Editing a minibinder against 2-aminomuconate deaminase

Target, 2-aminomuconate deaminase: MNPHAMHSPTRSFSGSPWESIFGYCRAIRIGNQIEVSGTTAVDEEGQLVGEGDVYAQSRYIIQKAQKALQALGADLPQVVRTRTYVTDIGRWQEVARAHGEAFGQNPPAATMVEVAKLIAPQLLVEMEFTAVLPHE

Starting binder: QLSPRQMRQLANFYYMYANAGGAGSGSDSEDDRERRRAFREFLRRLVATMSPEEARRFRRELRRRLEAYRRRQ

Predicted structure:
Amino acid sequence: MNPHAMHSPTRSFSGSPWESIFGYCRAIRIGNQIEVSGTTAVDEEGQLVGEGDVYAQSRYIIQKAQKALQALGADLPQVVRTRTYVTDIGRWQEVARAHGEAFGQNPPAATMVEVAKLIAPQLLVEMEFTAVLPHE
Amino acid sequence: QLSPRQMRQLANFYYMYANAGGAGSGSDSEDDRERRRAFREFLRRLVATMSPEEARRFRRELRRRLEAYRRRQ
């Protein structure tokens, strides 16, 4: 019996070059818990989605995270925690609109804070997610 | 080793990151200069992990993406 095999993590990757360069995954599952890495509105070709548009970036971020959750056997209803990092807290209502559309039926614990910078100035929002699956 | 698709993703991100300081034209703030310096150092380290052939391909793709962006603006 290999105890490491019973609790070995399962990782998903989007194929982004940053994953290998920085040593991170799109999401990781250990048992019934999933952590989705900080996510920004950059598409599969490395291009910005929703330039200047906090709502559009937030919506895309959540769509991207949903795919990562689904790859590990979860979906948005299993998200129990979100953390949102913005560069302009005055635009919080645009984030809240996207977040409410996605999570309003299964609201997670949530934090939103302003940060001085994200990795590129065109990125207005970054969000990370924790999901917990039911007992098996 | 990065795939051609991953090289395109890096080039597109580099364009966004290195040219973020305004309309892609006149603004050259200290923040812009710092971003360019940081990304050049990152590229130097990344290229150091590549074979010479991979490095030549990557630099060529990066130049192509930057030129395409300038024409689009």
């Amino acid at each position: 019996m290999n105890p490491h095999a019973m609790h070995s993590p399962t990782r998903s990757f989007s194929g982004s070059p940053w994953e290998s360069i920085f040593g991170y995954c799109r999401a990781i599952r250990i048992g019934n818990q999933i952590e989705v890495s900080g996510t920004t509105a950059v598409d599969e070709e490395g291009q910005l989605v929703g330039e200047g548009d906090v709502y559009a970036q937030s919506r895309y971020i959540i769509q991207k995270a949903q795919k990562a959750l689904q790859a590990l056997g979860a979906d948005l209803p299993q998200v129990v925690r979100t953390r949102t990092y913005v560069t302009d807290i005055g635009r919080w209502q645009e984030v809240a609109r996207a977040h409410g559309e996605a999570f309003g039926q299964n609201p997670p614990a949530a934090t939103m804070v302003e940060v001085a910078k994200l990795i590129a100035p065109q990125l207005l929002v970054e969000m990370e997610f924790t999901a917990v699956l039911p007992h098996e | 080793q990065l795939s051609p698709r991953q090289m395109r993703q890096l080039a597109n991100f580099y364009y966004m990151y290195a040219n973020a300081g305004g309309a892609g034209s006149g603004s050259d703030s200290e923040d812009d200069r710092e971003r360019r310096r940081a990304f050049r150092e990152f590229l130097r380290r990344l290229v150091a992990t590549m074979s010479p052939e991979e490095a030549r391909r990557f630099r060529r793709e990066l130049r192509r993406r930057l030129e395409a962006y300038r024409r689009r603006q």

Every structure and every effect on binding described here comes from computation, not experiment.

1. Problem: With methionine in place of Phe13 and glutamine in place of Arg35, is weaker binding predicted than for the starting binder? Solution: No, comparable binding is expected, and the starting binder remains the current lead. In helix 1, Met13 keeps the ring's contact with target Trp18 and trades target Ile119 for Pro17 and Gly46. In helix 2, Gln35 leaves target Pro121 but hydrogen-bonds to the target backbone at Leu118 and Ile119. Gains and losses may cancel.

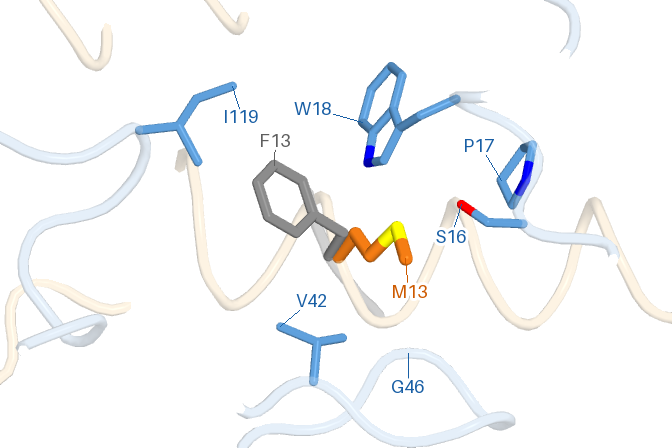
Methionine in place of Phe13 near target Pro17, Trp18, Gly46 and Ile119, with the old side chain gray, the new one orange and target residues blue. Here and below, any dashes link polar atoms that lie close in one sampled model; the text goes by what most predictions agree on, which may be fewer bonds.

2. Problem: Classify the predicted effect of histidine in place of Arg5 and aspartate in place of Gln9: enhancing, neutral or detrimental? Solution: Detrimental, so both are dropped. In the current lead, these helix 1 residues hydrogen-bond to the backbone of target Glu44, and Arg5 forms a salt bridge with its side chain. The variant cannot be placed reliably, but losing a positive charge and adding a negative one plausibly suits this acidic loop poorly.

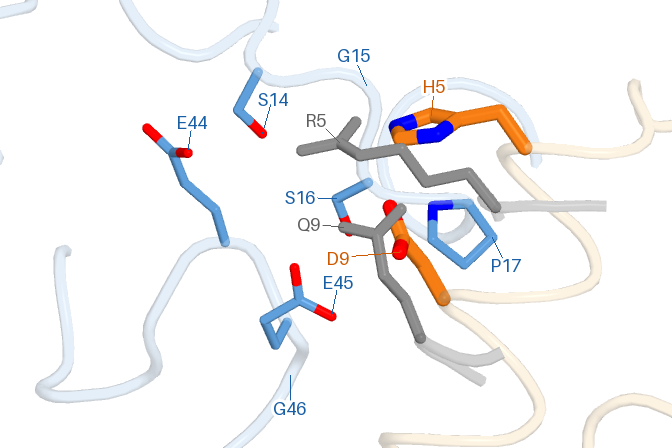
Histidine in place of Arg5 and aspartate in place of Gln9, near target Pro17, Glu44 and Glu45.

3. Problem: Should leucine in place of Gln6, with glutamate in place of Tyr17, be considered a predicted downgrade? Solution: Yes, and neither is kept. In helix 1, Gln6 hydrogen-bonds to the backbone of target Gly15, while Tyr17 rests against target Ile119 and Ala120. Leucine's side chain cannot hydrogen-bond and glutamate is a poor match for a nonpolar patch, though the variant's position is too uncertain to confirm either explanation.

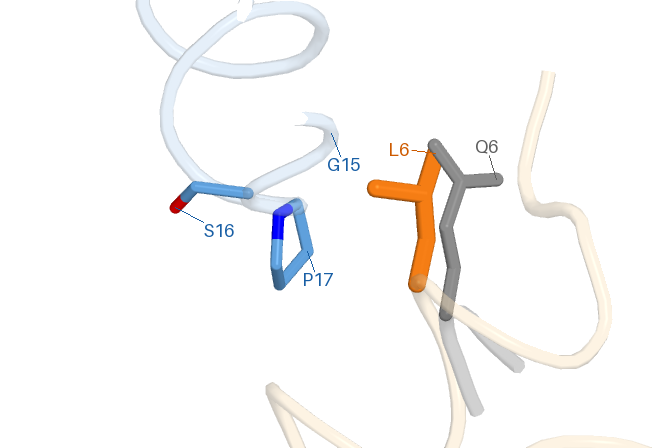
Leucine in place of Gln6, near target Gly15, Ser16 and Pro17.

4. Problem: My colleague expects poorer binding with tryptophan in place of Tyr17 and methionine in place of Phe42. Do the predictions agree? Solution: Yes, and the current lead stands. Tyr17 lies against target Ile119 and Ala120, and Phe42, in helix 2, against target Trp18 and Ile21. Both replacements are hydrophobic, so shape may matter, but no dependable model of the complex shows how.

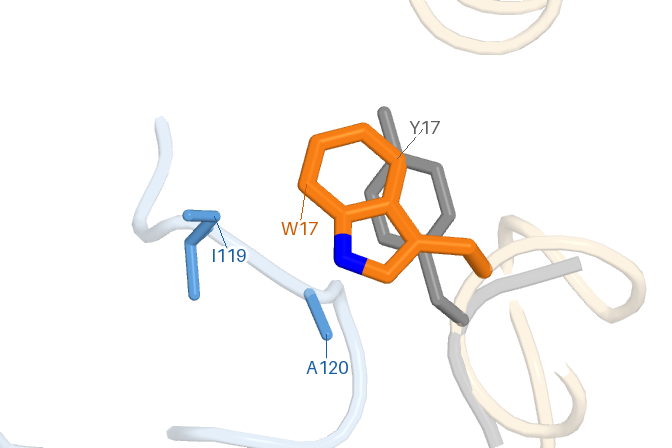
Tryptophan in place of Tyr17, near target Ile119 and Ala120.

5. Problem: Is the variant with arginine in place of Ser27 and proline in place of Ser51 predicted to bind more strongly? Solution: No, about equally, so it is set aside. Neither Ser27 in helix 2 nor Ser51 in a loop holds a lasting contact with the target. That fits the result, although the variant's binding position is uncertain.

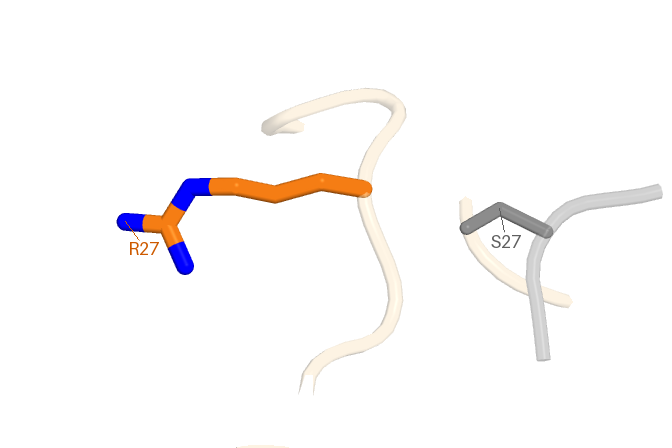
Arginine in place of Ser27, overlaid on the earlier design's pose, with no target residue near enough to draw.

6. Problem: Is weaker binding expected with leucine in place of both Tyr17 and Ala20? Solution: No, comparable binding is predicted, and the current lead stays. Leu17 keeps target Ala120 but loses Ile119. Leu20, in the loop after helix 1, touches target Pro121 as alanine does. This nonpolar patch appears to tolerate the two leucines together.

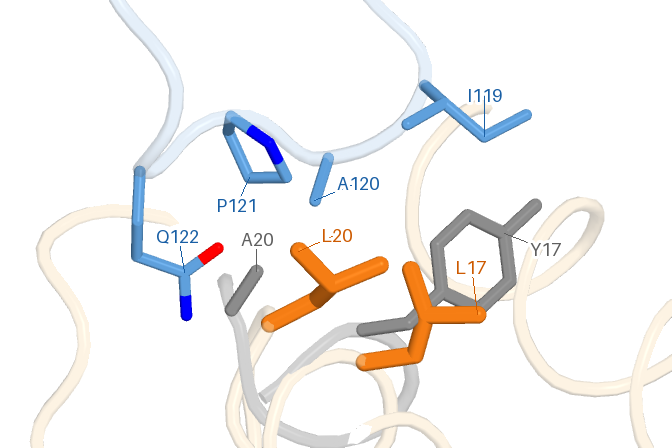
Leucine in place of Tyr17 and Ala20, near target Ile119, Ala120 and Pro121.

7. Problem: Is the predicted effect of phenylalanine in place of Leu2 and leucine in place of Met7 enhancing, neutral or detrimental? Solution: Enhancing, and this variant becomes the current lead. Near the binder's N-terminus, Leu2 touches only target Pro17, whereas Phe2 also reaches target Ile21. Position 7 in helix 1 makes no steady contact either way, and Gln9 loses its hydrogen bond to target Glu44. Broader hydrophobic coverage by the ring is a plausible cause, though this step does not separate the edits.

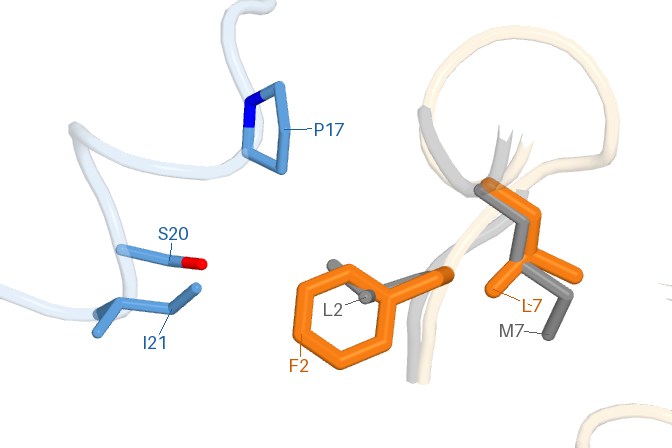
Phenylalanine in place of Leu2 and leucine in place of Met7, with target Pro17, Ser20 and Ile21.

8. Problem: We would like to know whether alanine in place of both Asn12 and Gly22 is a predicted downgrade. Solution: No, it is essentially a lateral move and is not adopted. In helix 1, Ala12 still touches target Gly46 but gives up asparagine's contact with Gln47 and its hydrogen bond to the Glu45 backbone. Arg5 also loses a salt bridge to target Glu45, while loop position 22 stays clear of the target. Asn12's hydrogen bond seems dispensable here.

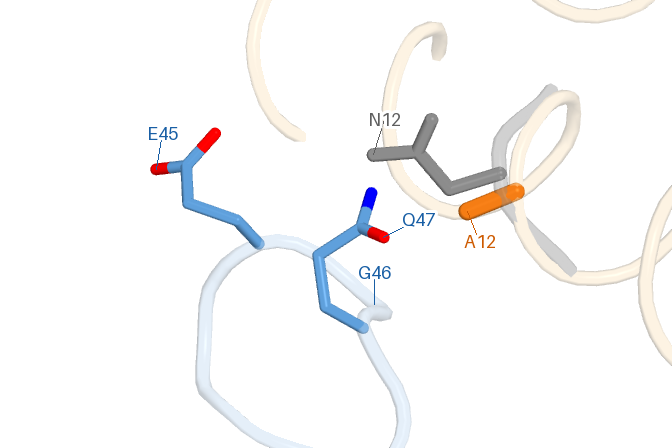
Alanine in place of Asn12, near target Glu45, Gly46 and Gln47.

9. Problem: Is it true, as my colleague thinks, that arginine in place of Ser27 and isoleucine in place of Asp32 are expected to weaken binding? Solution: No, stronger binding is predicted, and both join the current lead. Neither helix 2 position contacts the target steadily, before or after. Elsewhere, Phe13 gains target Val42, Arg35 gains target Lys117, and Tyr17 shifts from target Ile119 to Pro121. The benefit may be indirect. Arg27 brings no gain alongside Pro51 in step 5, which hints at Ile32 without isolating it.

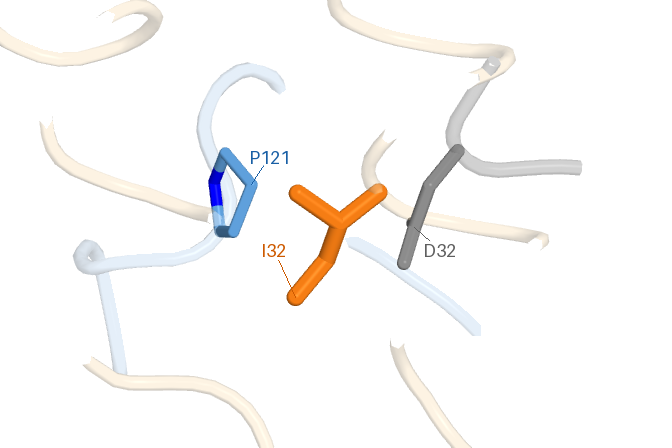
Isoleucine in place of Asp32, near target Pro121.

10. Problem: Does methionine in place of Leu43, with valine in place of Leu66, give a stronger predicted binder? Solution: Yes, and it becomes the current lead. Met43 in helix 2 just grazes target Trp18, which leucine does not steadily reach, and position 66 in helix 3 stays off the interface. Meanwhile Phe42 loses target Ile21, and Arg35 loses a hydrogen bond to the backbone of target Ile119. These contacts do not explain the gain.

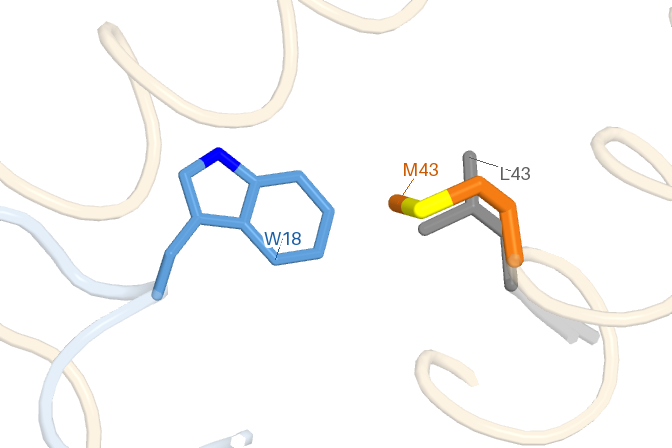
Methionine in place of Leu43, near target Trp18.

11. Problem: Is weaker binding expected with alanine in place of Arg5 and threonine in place of Gln6? Solution: Yes, much weaker binding is predicted, and both are discarded. Ala5 loses arginine's hydrogen bond to the backbone of target Glu44 and its salt bridge with Glu45. Thr6 keeps target Pro17 but no longer bonds to Gly15. Phe2 also slips off target Pro17, and although Gln9 regains its bond to target Glu44, the shorter side chains probably leave this end of helix 1 poorly anchored.

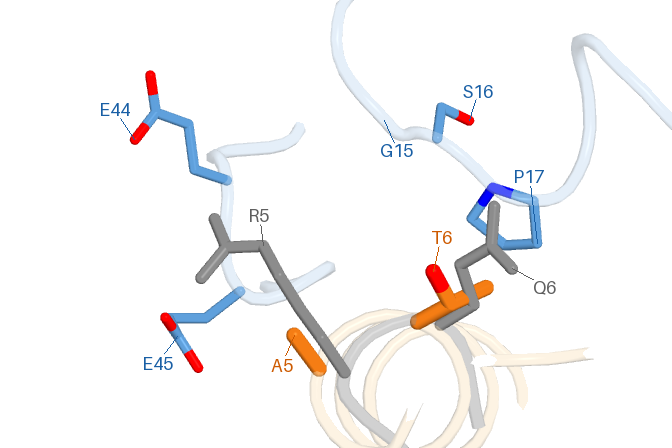
Alanine in place of Arg5 and threonine in place of Gln6, near target Gly15, Pro17, Glu44 and Glu45.

12. Problem: Classify the predicted effect of glutamate in place of Tyr17, methionine in place of Phe39 and glutamine in place of Glu54. Solution: Detrimental, so none is kept. Tyr17 now hydrogen-bonds to the backbone of target Ile119 and covers Ile119, Ala120 and Pro121, whereas Glu17 retains only Ala120. In helix 2, Met39 loses the ring's contact with target Trp18, though Phe42 regains target Ile21. Position 54 in helix 3 stays off the interface. Reduced aromatic packing at either site could be responsible.

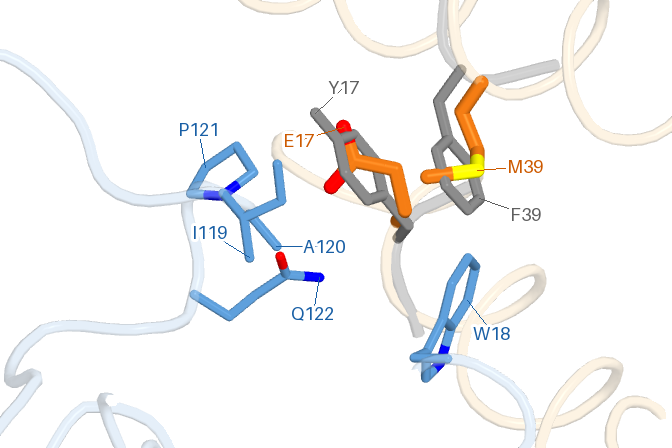
Glutamate in place of Tyr17 and methionine in place of Phe39, near target Trp18, Ile119, Ala120 and Pro121.

13. Problem: Should glutamate in place of Gln6, with valine in place of Ile32, count as a predicted downgrade? Solution: No, it is a sideways move, and the current lead holds. Glu6 stays on target Pro17 but loses the hydrogen bond to the Gly15 backbone, which Gln9 takes up, perhaps compensating. Val32 settles against target Pro121, which Ile32 only brushes, while Ala20 loses that contact.

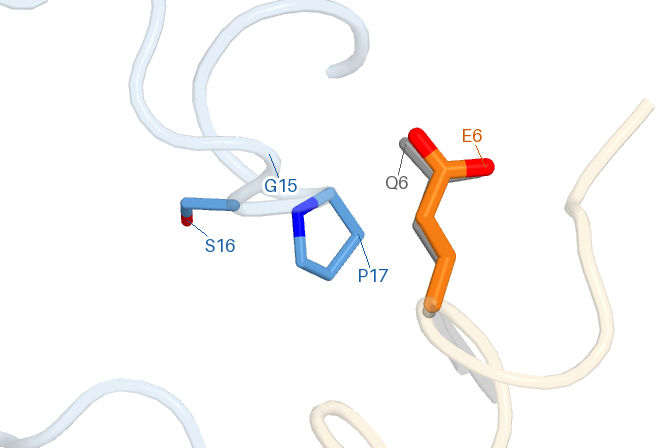
Glutamate in place of Gln6, near target Gly15, Ser16 and Pro17.

14. Problem: My colleague expects poorer binding from leucine in place of Arg8, asparagine in place of Phe13 and tyrosine in place of Phe42. Is that the prediction? Solution: Yes, and all are dropped. In helix 1, Leu8 touches target Glu45 but cannot form arginine's salt bridge. Asn13 hydrogen-bonds to target Trp18 and Gly46 but gives up the ring's packing against Trp18 and Val42. Tyr42 meets target Trp18 and Phe22 as before. The lost charge pair and hydrophobic packing are both plausible causes.

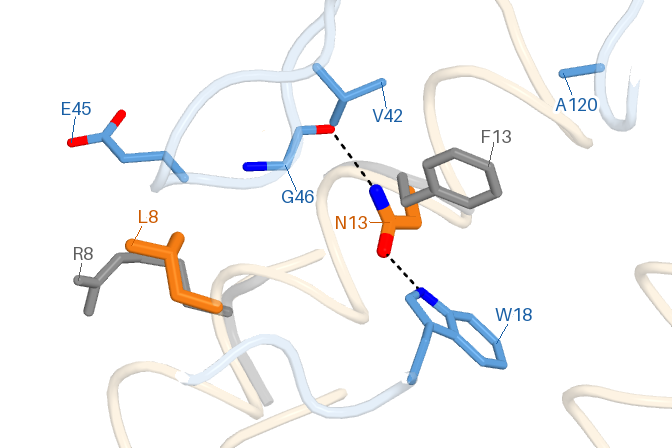
Leucine in place of Arg8 and asparagine in place of Phe13, near target Trp18, Val42, Glu45 and Gly46.

15. Problem: Is the variant with lysine in place of Arg5 and leucine in place of Tyr17 a stronger predicted binder? Solution: No, it is predicted to be weaker and is not retained. Lys5 only skims target Glu44, losing arginine's hydrogen bond there and its salt bridge with Glu45. Leu17 keeps target Ala120 and Pro121 but loses Ile119, hydrogen bond included. Leu17 is tolerated in step 6, so positive charge alone may not suffice at position 5, although that step has a different partner edit and background.

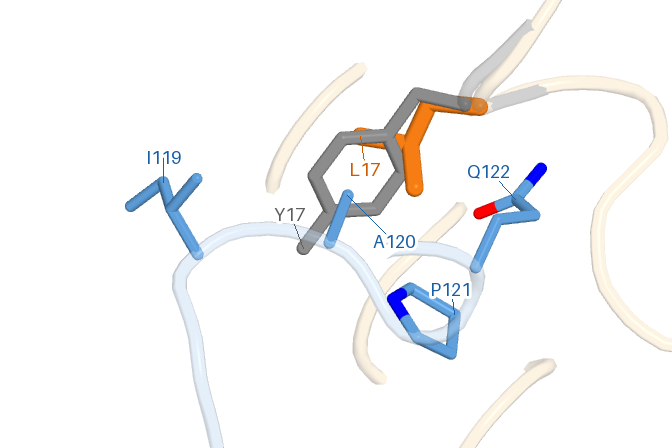
Leucine in place of Tyr17, near target Ile119, Ala120 and Pro121.

16. Problem: Is weaker binding expected with alanine in place of Tyr15, Arg45 and Arg65? Solution: No, better binding is predicted, and all three enter the current lead. Tyr15 in helix 1 and Arg45 in helix 2 have no lasting target contacts, and Arg65 in helix 3 only grazes target Gln47. The alanines add no contact, and Asn12 stops packing against target Glu45. Alanine favors helices, which might help, but the interface offers no explanation.

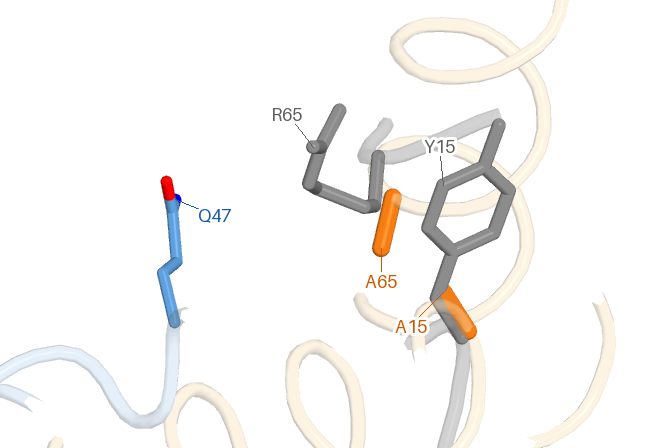
Alanine in place of Tyr15 and Arg65, with target Gln47.

17. Problem: Is the predicted effect of leucine in place of both Phe2 and Phe13 enhancing, neutral or detrimental? Solution: Strongly detrimental, so both rings stay. Leu2 makes only glancing contact with target Pro17, Ser20 and Ile21. Leu13 keeps target Trp18 but loses Val42 and the backbone-to-backbone hydrogen bond with Gly46. Arg5 and Tyr17 also lose their hydrogen bonds to the target backbone, suggesting that helix 1 sits less snugly. The result agrees with step 7 on Phe2, but either edit could contribute.

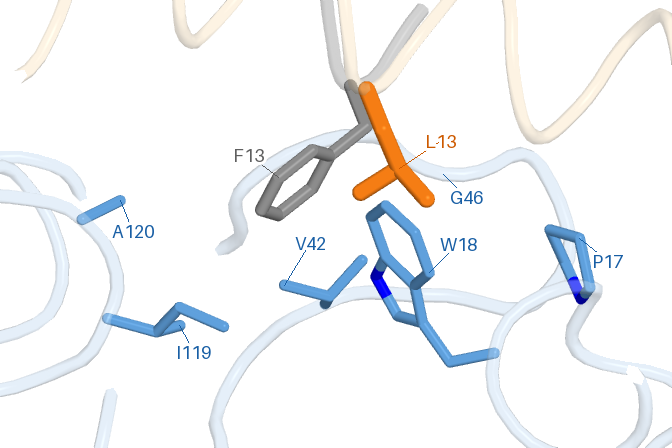
Leucine in place of Phe13, near target Trp18, Val42 and Gly46.

18. Problem: We would like to know whether leucine in place of Gln9, with serine in place of Met16, is a predicted downgrade. Solution: Yes, a large one, and neither is kept. Leu9 retains target Pro17 and Glu45 but loses Glu44. In helix 1, Met16 packs against target Leu48 and Gln122 and hydrogen-bonds to Gln122 through its backbone, whereas little Ser16 scarcely reaches either. Arg5 also loses its salt bridge to target Glu44, and Tyr17 its hydrogen bond to target Ile119. Lost bulk at position 16 and lost polarity at position 9 may both matter.

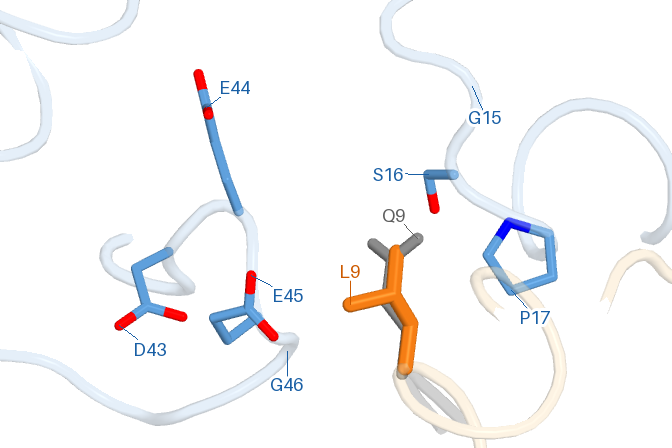
Leucine in place of Gln9, near target Pro17, Glu44 and Glu45.

19. Problem: My colleague thinks aspartate in place of Asn12 and proline in place of Asp31 should weaken predicted binding. What is your opinion? Solution: Far weaker binding is predicted, so both are rejected. Asp12 loses the hydrogen bond to the backbone of target Glu45 and puts a negative charge beside that glutamate. Since alanine is tolerated in step 8, repulsion is likelier to matter than the missing bond. Pro31 also removes a salt bridge with target Lys117 and could distort helix 2, so the cause remains unresolved.

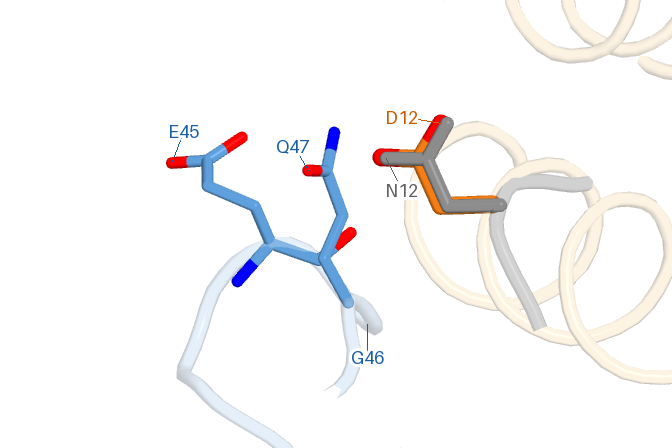
Aspartate in place of Asn12, near target Glu45, Gly46 and Gln47.

The best design overall is the current lead from step 16, carrying the edits of steps 7, 9, 10 and 16. It is predicted to bind far better than the starting binder, with a confidently modelled interface.

Final binder: QFSPRQLRQLANFYAMYANAGGAGSGRDSEDIRERRRAFREFMRALVATMSPEEARRFRRELRRAVEAYRRRQ

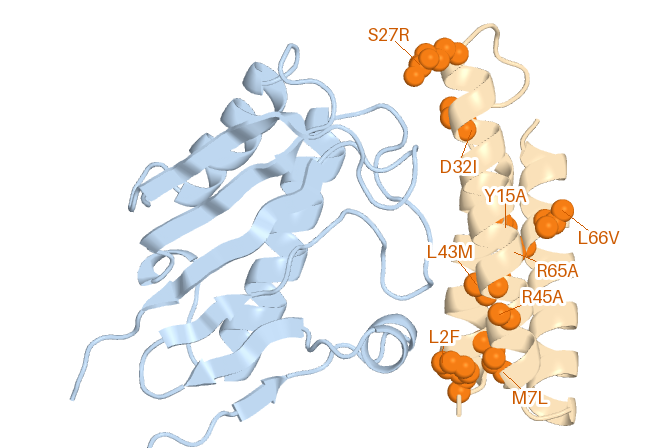
The whole final complex, with the target pale blue, the binder pale orange and side chains that differ from the start as orange spheres.

Because edits always come in groups, the preferences at single positions are inferences. Around target Pro17, Trp18, Ile21 and Phe22, the predictions favor broad hydrophobic cover from binder Phe2, Leu10, Phe13, Phe39, Phe42 and Leu46. Methionine is tolerated at position 13, but variants with leucine or asparagine there fare worse. At the target's acidic Glu44 and Glu45, the predictions favor Arg5 and Arg8, with uncharged polar Gln9 and Asn12 alongside and Gln6 reaching the nearby target Gly15 backbone.

Along target Lys117 to Gln122, the predictions favor a long nonpolar side chain such as Met16 and a ring that can also hydrogen-bond, such as Tyr17. From helix 2, Asp31 pairs with target Lys117, while Ile32 and Arg35 rest against target Pro121. The predictions weigh against replacing Arg5, even with lysine, placing acidic residues at binder positions 9, 12 or 17, shrinking Met16 and putting proline at position 31.